# Reading a lysine-rich groove: a minibinder for a SPOR domain

A tryptophan with lysines close by on both sides is the most distinctive feature of this site. It belongs to the target, a SPOR domain-containing protein from Photobacterium; SPOR domains are best known for binding peptidoglycan in the bacterial cell wall. The binder is a 64-residue minibinder.

Target sequence: ATEATEATEATEATEATEVVKTPSIVAAKAIETPPSAAVSVISAPASKLDWSLKLVADQQQLAAVKSTHYALQLAATQSLAAAAEFMTTHNVTDAMIYQTVRNQQSWFIVVTGDYATASQARTAKNQLPSSLQQLKPWLKSYRKITQEMDRLK

Starting binder, the first parent sequence: DDDDDDDFSDSEIDDMYDAMYEVMQLMKRGNKEEARRYAENFFRRKGGKKMRQYFENFLKIEMP

Predicted complex (target, then binder):
């Protein structure tokens, strides 16, 4: 009974998804935040500091990739907050962010993947979930990514 | 045209940054029609059918 394996109708459907862990709406109370939030938070940074740490880590990871490899660029934004919002909205927690500058304007670039050839990158692009394909990702060499990151050094 | 033509030269990438910045500046000034004309002109010159979606996505992020 504490597991609330019933039916509070559709609202309990999500609870039923973890049924043997099932949410907990009726008897369980709203005491718990309904709080898929608690589960999701681990997969994406929750604060400005955490996104800043991700930026540093991602840039180190990107710098280590061979320059002849390719990534898929998903977005370009003008602030880390905009990049974070993009990644959260599109649920692309495994994408990477780096900063560059062009004509004294900062840019934050969201890329995904590491592909040894352009053909492999194109295949991967066409296999992305439809929500990402509608963003029209495009191929970007790691040479260019590294060059862009180096503009800030 | 060919939807496999989805990589850009270094200069095309830099030109896209410049164009996106200019469109953003025009939009911030309230010059929405001028921004549209600038973008359409850019798309015409730089193989811009492919770039149009990238601009639209950029604007959705920066000016929702």

The tryptophan is W138, with K136 and K140 nearby. Around it, the target offers a second tryptophan (W107), more positive charge (R102, R122, K125, K144, R151) and polar Q78 and Q105. All structures and effects here are computed: each effect is an interface score from a structure prediction model, and no experiment has confirmed any of them.

Each mutant is compared with the parent sequence of the moment. Try to answer each question before reading on.

## 1. Y17N and F58M

What do the changes Y17N in helix 1 and F58M in helix 3 do together?

Prediction: this mutant is predicted to be strongly deleterious, so the parent sequence stays. In the parent, binder Y17 touches target R102, W107, I109 and E148 and hydrogen-bonds to K140 and E148, while F58 lies against Q78 and W107. The mutant's interface is not modelled with confidence, so its contacts cannot explain the loss. Small, polar asparagine may simply be a poor partner for W107.

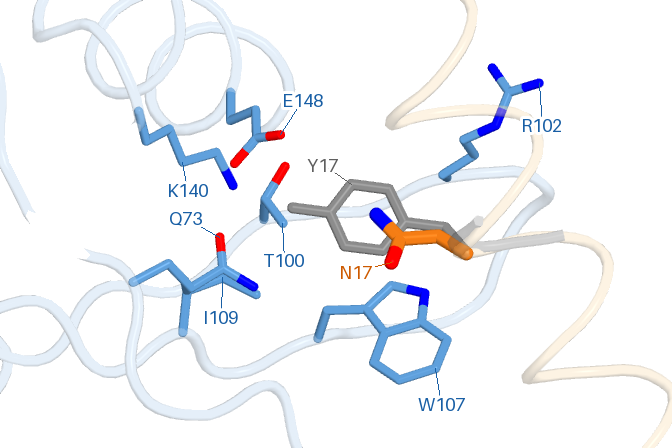
Close-up of Y17N near target residues R102, W107, K140 and E148, with the old side chain gray, the new one orange and the target's residues blue. Throughout, dashed lines are the polar contacts of just the one model drawn; the text counts only contacts that most of the models share.

## 2. D4N, F8Q and D14S

How does the binder respond to D4N and F8Q in its first loop, plus D14S in helix 1?

Prediction: the modelled interaction gets much weaker, and the parent sequence is kept. Before the changes, D4 touches target R122, F8 rests on W138, and D14 forms salt bridges with R102 and K144 despite lying near the like-charged E148. Again the new contacts cannot be read reliably. Two negative charges facing a positive surface are gone, which may contribute.

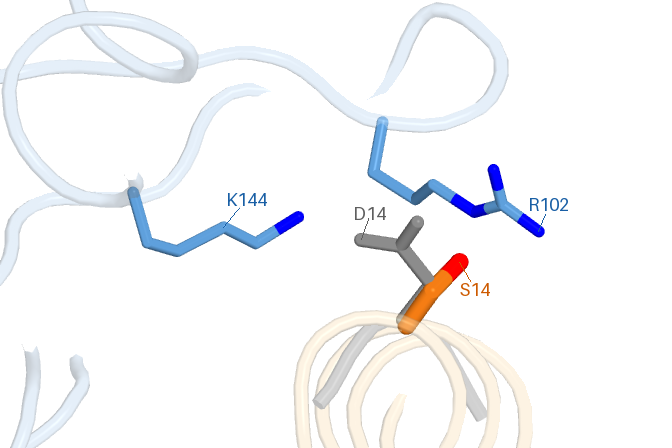
Close-up of D14S beside target residues R102 and K144.

## 3. Y17M and K50Y

What follows from Y17M in helix 1 and K50Y in helix 3?

Prediction: the pair is predicted to be strongly beneficial, and both changes join the parent sequence. Binder M17 keeps target R102 and W107 but gives up I109, E148 and both hydrogen bonds. K50 had no steady contact; Y50 now lies on K136 and P137 and hydrogen-bonds to P137's backbone. A ring probably suits this spot better than another positive charge near lysines, though the two changes were not separated.

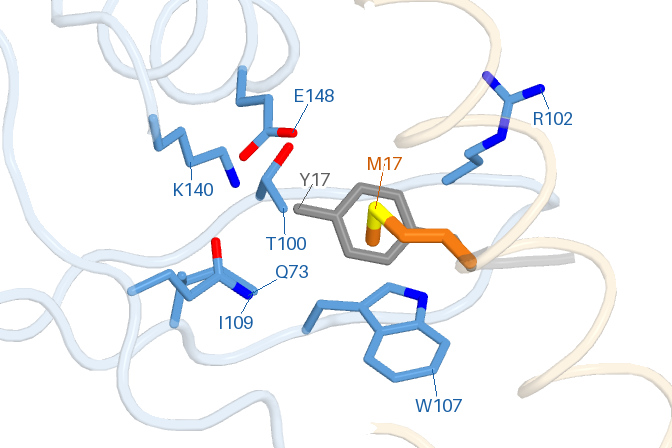
Close-up of Y17M near target residues R102, W107, K140 and E148.

## 4. I13H and P64Q

What is the effect of I13H in helix 1 with P64Q in the final loop?

Prediction: strongly deleterious, with no change to the parent sequence. Binder H13 still meets target W138 and gains a hydrogen bond to Q73, but loses K144. Q64 only grazes E85. Elsewhere, D6 loses its backbone-to-backbone hydrogen bond with L139, and D10 its salt bridge with R143. Histidine is more polar than isoleucine, perhaps a drawback against W138.

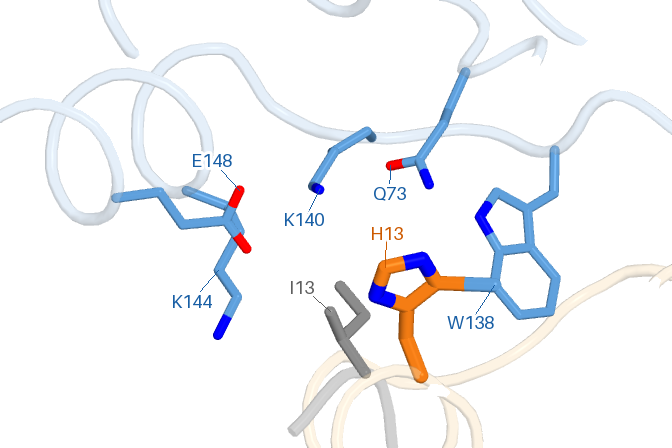
Close-up of I13H near target residues Q73, W138, K140 and K144.

## 5. D6L, D10E and Y50F

Can the binder accept D6L in the loop, D10E in helix 1 and Y50F in helix 3?

Prediction: the modelled interaction becomes far weaker, and the parent sequence remains as it was. Binder L6 swaps salt bridges with target R122 and K125 for contact with Y70 and L139. E10 keeps its bridge to R143 and adds contact with K144. F50 loses K136 and P137 altogether; without tyrosine's hydroxyl, it cannot make the old hydrogen bond, a likely part of the cost.

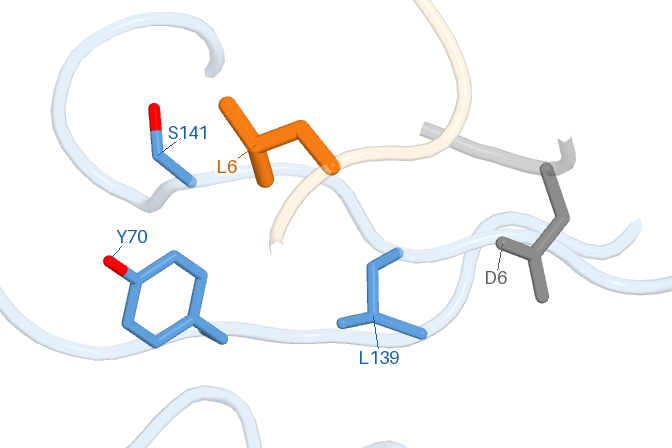
Close-up of D6L near target residues Y70, L139 and S141.

## 6. D14Y and I61A

What do D14Y in helix 1 and I61A in helix 3 do?

Prediction: this mutant is predicted to be strongly deleterious and is not carried forward. Binder Y14 still touches target R102 and hydrogen-bonds to E148 and R151, but the salt bridges to R102 and K144 are gone. A61 no longer reaches F86, and the whole binder sits differently in the model. Alanine may be too small to fill isoleucine's place.

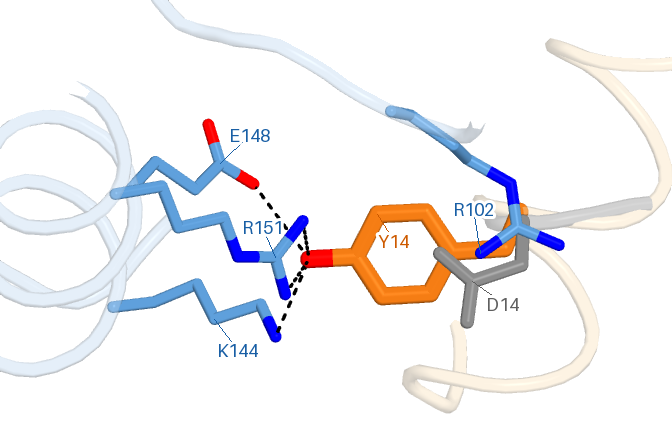
Close-up of D14Y near target residues R102, K144, E148 and R151.

## 7. D7I, D14E and Y54H

How do D7I in the loop, D14E in helix 1 and Y54H in helix 3 combine?

Prediction: strongly beneficial, so all three changes enter the parent sequence. Binder I7 rests on target L139, where D7 made only slight contact. E14 keeps the bridges to R102 and K144 and adds R151. H54 gives up Q73, A75, K136 and a hydrogen bond to A76's backbone, but hydrogen-bonds to W138 while still touching it. A nonpolar side chain plausibly suits L139 better than aspartate; no single change can claim the gain.

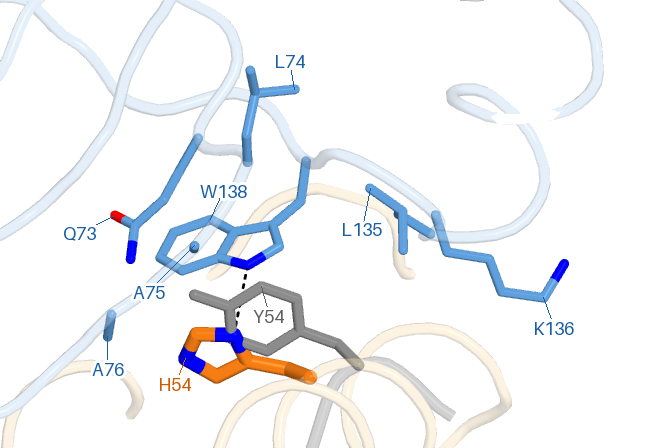
Close-up of Y54H near target residues Q73, A75, K136 and W138.

## 8. E14K and Y50K

What happens when helix 1 takes E14K and helix 3 takes Y50K?

Prediction: the mutant is predicted to be deleterious, and the parent sequence holds. Binder K14 still lies against target R102, but as a like charge, and its three salt bridges vanish. K50 loses K125, K136 and P137. Positive side chains facing a positive surface probably repel it.

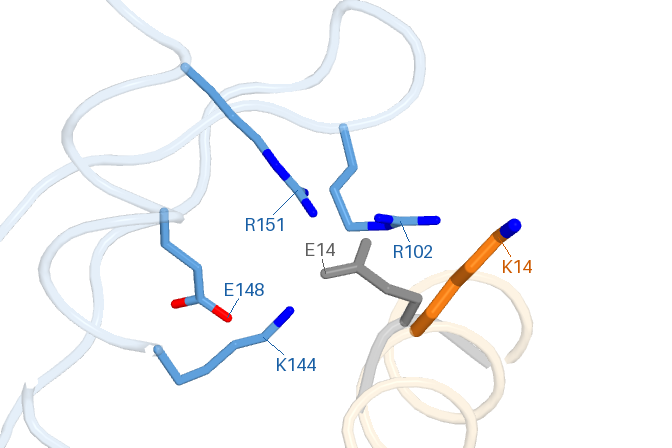
Close-up of E14K near target residues R102, K144, E148 and R151.

## 9. F8Y, D18N and E62S

What is the combined effect of F8Y in the loop, D18N in helix 1 and E62S in helix 3?

Prediction: the modelled interaction gets much weaker; the parent sequence is retained. Binder Y8 still sits on target W138. N18 keeps its hydrogen bond to N103 but loses R102, while S62 loses Q78 and its backbone. Uncharged asparagine cannot form a salt bridge with R102, which may account for some of the loss.

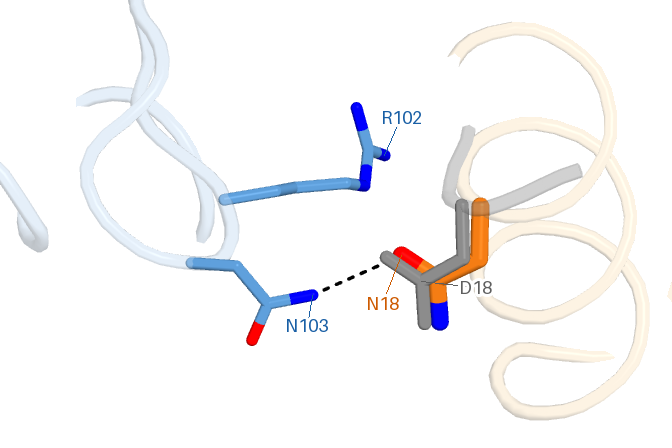
Close-up of D18N beside target residues R102 and N103.

## 10. E14A, D18E and E62L

How does the binder fare with E14A and D18E in helix 1 and E62L in helix 3?

Prediction: strongly deleterious, leaving the parent sequence in place. Binder A14 has only a faint contact with target R102, E18 drops its R102 bridge and merely grazes N103, and L62 loses its hydrogen bond to Q78's backbone. A new salt bridge from D4 to R122 does not make up for this. Alanine's lack of charge is one probable cause among several.

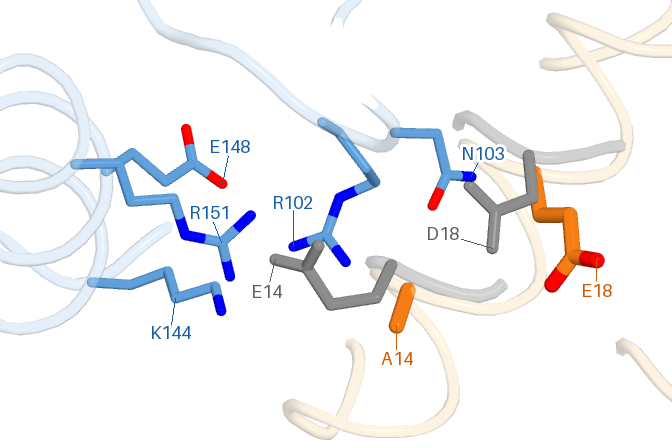
Close-up of E14A and D18E near target residues R102, N103, K144, E148 and R151.

## 11. M17I, Y21E and E62L

What do M17I and Y21E in helix 1 do alongside E62L in helix 3?

Prediction: the trio is predicted to be strongly deleterious, so none of it is kept. Binder I17 still touches target R102 and W107. E21 stays near Q105 but moves its hydrogen bond to Q78, and L62 loses Q78 entirely. Leucine's side chain cannot hydrogen-bond, which may matter here; how much each change costs is unclear.

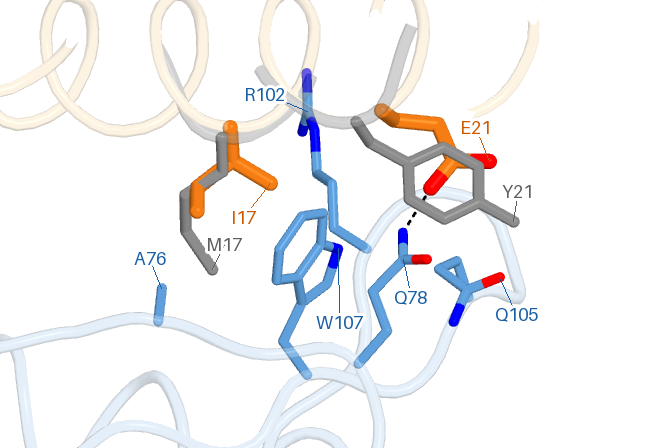
Close-up of M17I and Y21E near target residues Q78, R102, Q105 and W107.

## 12. F8I and E14V

What is the result of F8I in the loop and E14V in helix 1?

Prediction: deleterious, and the parent sequence goes on unchanged. Binder I8 remains on target W138, and V14 remains on R102, but the bridges to R102, K144 and R151 disappear. M17 also loses R102. Valine carries no charge to offer these basic residues, a reasonable though unproven explanation.

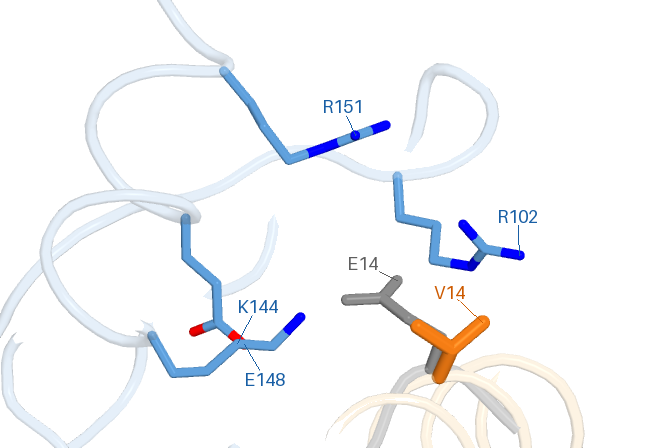
Close-up of E14V near target residues R102, K144, E148 and R151.

## 13. K49R and Y50E

Does helix 3 tolerate K49R together with Y50E?

Prediction: the modelled interaction weakens greatly, and the parent sequence stays put. Binder R49 loses target K136, and E50 loses K125, K136 and P137. Glutamate's charge should suit the lysines, yet no steady contact forms, which hints that tyrosine's ring matters more at position 50.

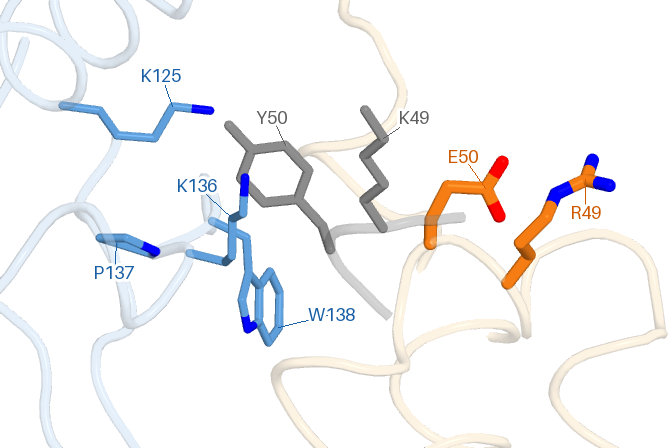
Close-up of K49R and Y50E near target residues K125, K136, P137 and W138.

## 14. Y21R and H54K

What do Y21R in helix 1 and H54K in helix 3 bring about?

Prediction: this mutant is predicted to be strongly deleterious and is set aside. Binder R21 still touches target Q105 but loses Q78 and a hydrogen bond; K54 stays on W138 without its hydrogen bond. The binder also shifts, and M16 leaves W138. Losing two aromatic side chains is a likely handicap.

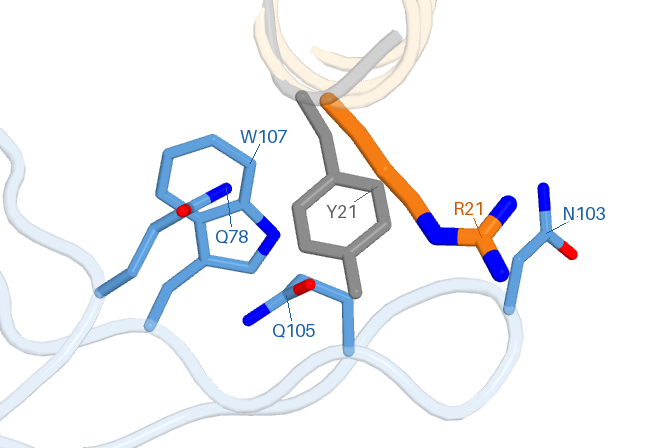
Close-up of Y21R near target residues Q78, N103, Q105 and W107.

## 15. E14D, Q53N and E62D

What changes with E14D in helix 1 and Q53N and E62D in helix 3?

Prediction: strongly deleterious, with the parent sequence kept. Binder D14 retains every listed contact of E14, including all three salt bridges. N53 loses target L135 but keeps K136, and D62 loses Q78. Aspartate is shorter than glutamate, so it may fall short of Q78, but these contacts explain the size of the drop only in part.

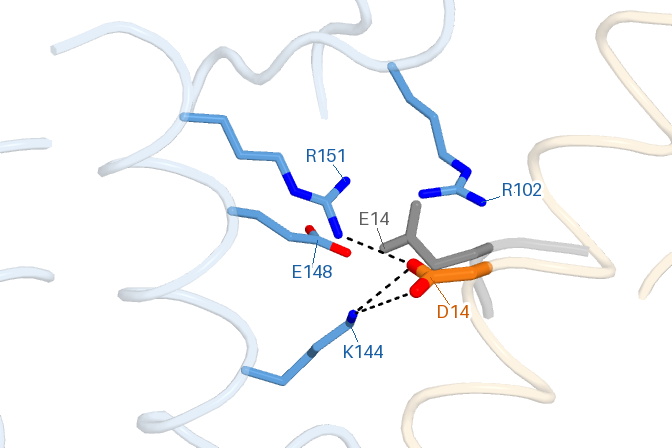
Close-up of E14D near target residues R102, K144, E148 and R151.

## 16. D6Y, Q53V and E62Q

How do D6Y in the loop and Q53V and E62Q in helix 3 play out?

Prediction: neutral overall, so the parent sequence is not replaced. Binder Y6 has no steady contact, but neighbouring D5 takes up a salt bridge with target R122. V53 keeps K136 and loses L135. Q62 retains Q78 and the hydrogen bond to its backbone, adding T77. Glutamine can hydrogen-bond much as glutamate does, so a charge may not be essential at position 62.

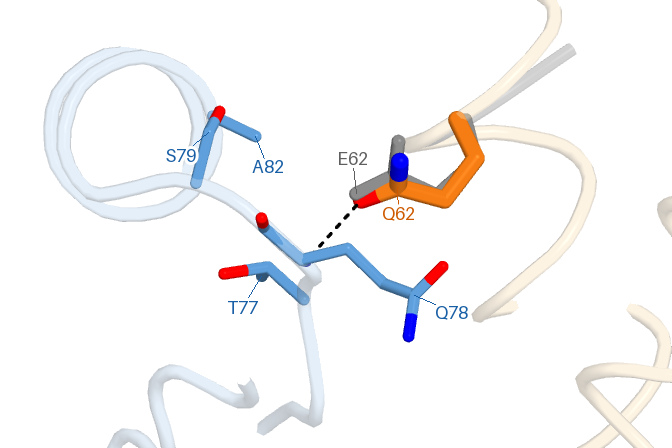
Close-up of E62Q near target residues T77, Q78, S79 and A82.

## 17. E14Q and Q53E

What is the effect of E14Q in helix 1 and Q53E in helix 3?

Prediction: the modelled interaction gets far weaker, and the parent sequence stands. Binder Q14 still touches target R102 but loses all three salt bridges, while E53 gains one with K136. Glutamine is close to glutamate in size but uncharged, so charge at position 14 probably matters.

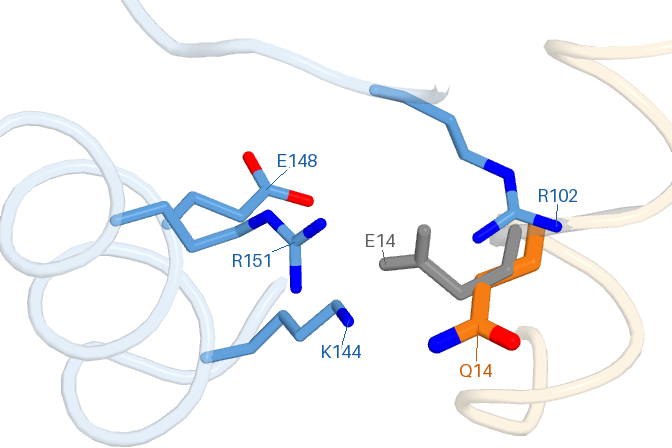
Close-up of E14Q near target residues R102, K144, E148 and R151.

## What this target wants from a binder

The best design overall is the parent sequence set by mutant 7, carrying D7I, D14E, Y17M, K50Y and Y54H. It is predicted to be far better than the starting binder.

Final binder: DDDDDDIFSDSEIEDMMDAMYEVMQLMKRGNKEEARRYAENFFRRKGGKYMRQHFENFLKIEMP

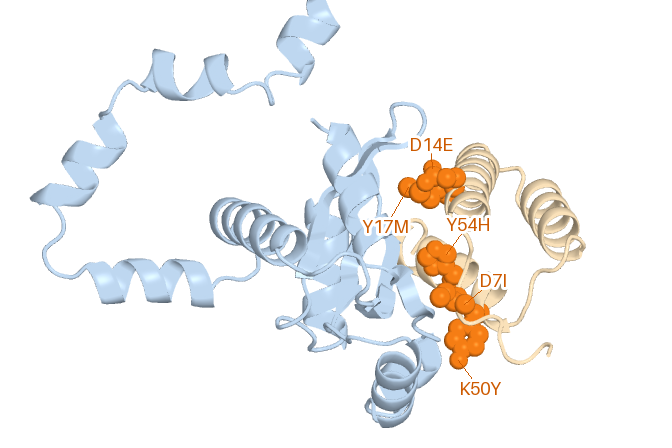
The whole final complex, with the target pale blue, the binder pale orange and the side chains that differ from the start shown as orange spheres.

The predictions favor negative charge on helix 1 facing the target's basic residues. At binder position 14, every uncharged or positive replacement sits in a weaker mutant. Aspartate there keeps the salt bridges, so its own cost is unsettled. D18 looks similar: both replacements lose the bridge to R102, always in company with other changes.

Nonpolar and aromatic side chains suit the rest. M17 and Y21 face W107 and Q105 respectively, F8 and I13 meet W138, and I7 meets L139. On helix 3, tyrosine is favored at position 50, since phenylalanine, lysine and glutamate all lose its contacts; H54 pairs with W138. Position 62 seems to need a side chain that can reach Q78 and hydrogen-bond to its backbone, as glutamate and glutamine do.

Positions 6 and 53 look more forgiving, since D6Y and Q53V appear in a neutral mutant, although D6L falls in a weaker one. What to avoid is positive charge at positions 14 and 50, and short or nonpolar side chains at 62. Most changes were tested together, so these remain leads for single-change tests, not settled rules.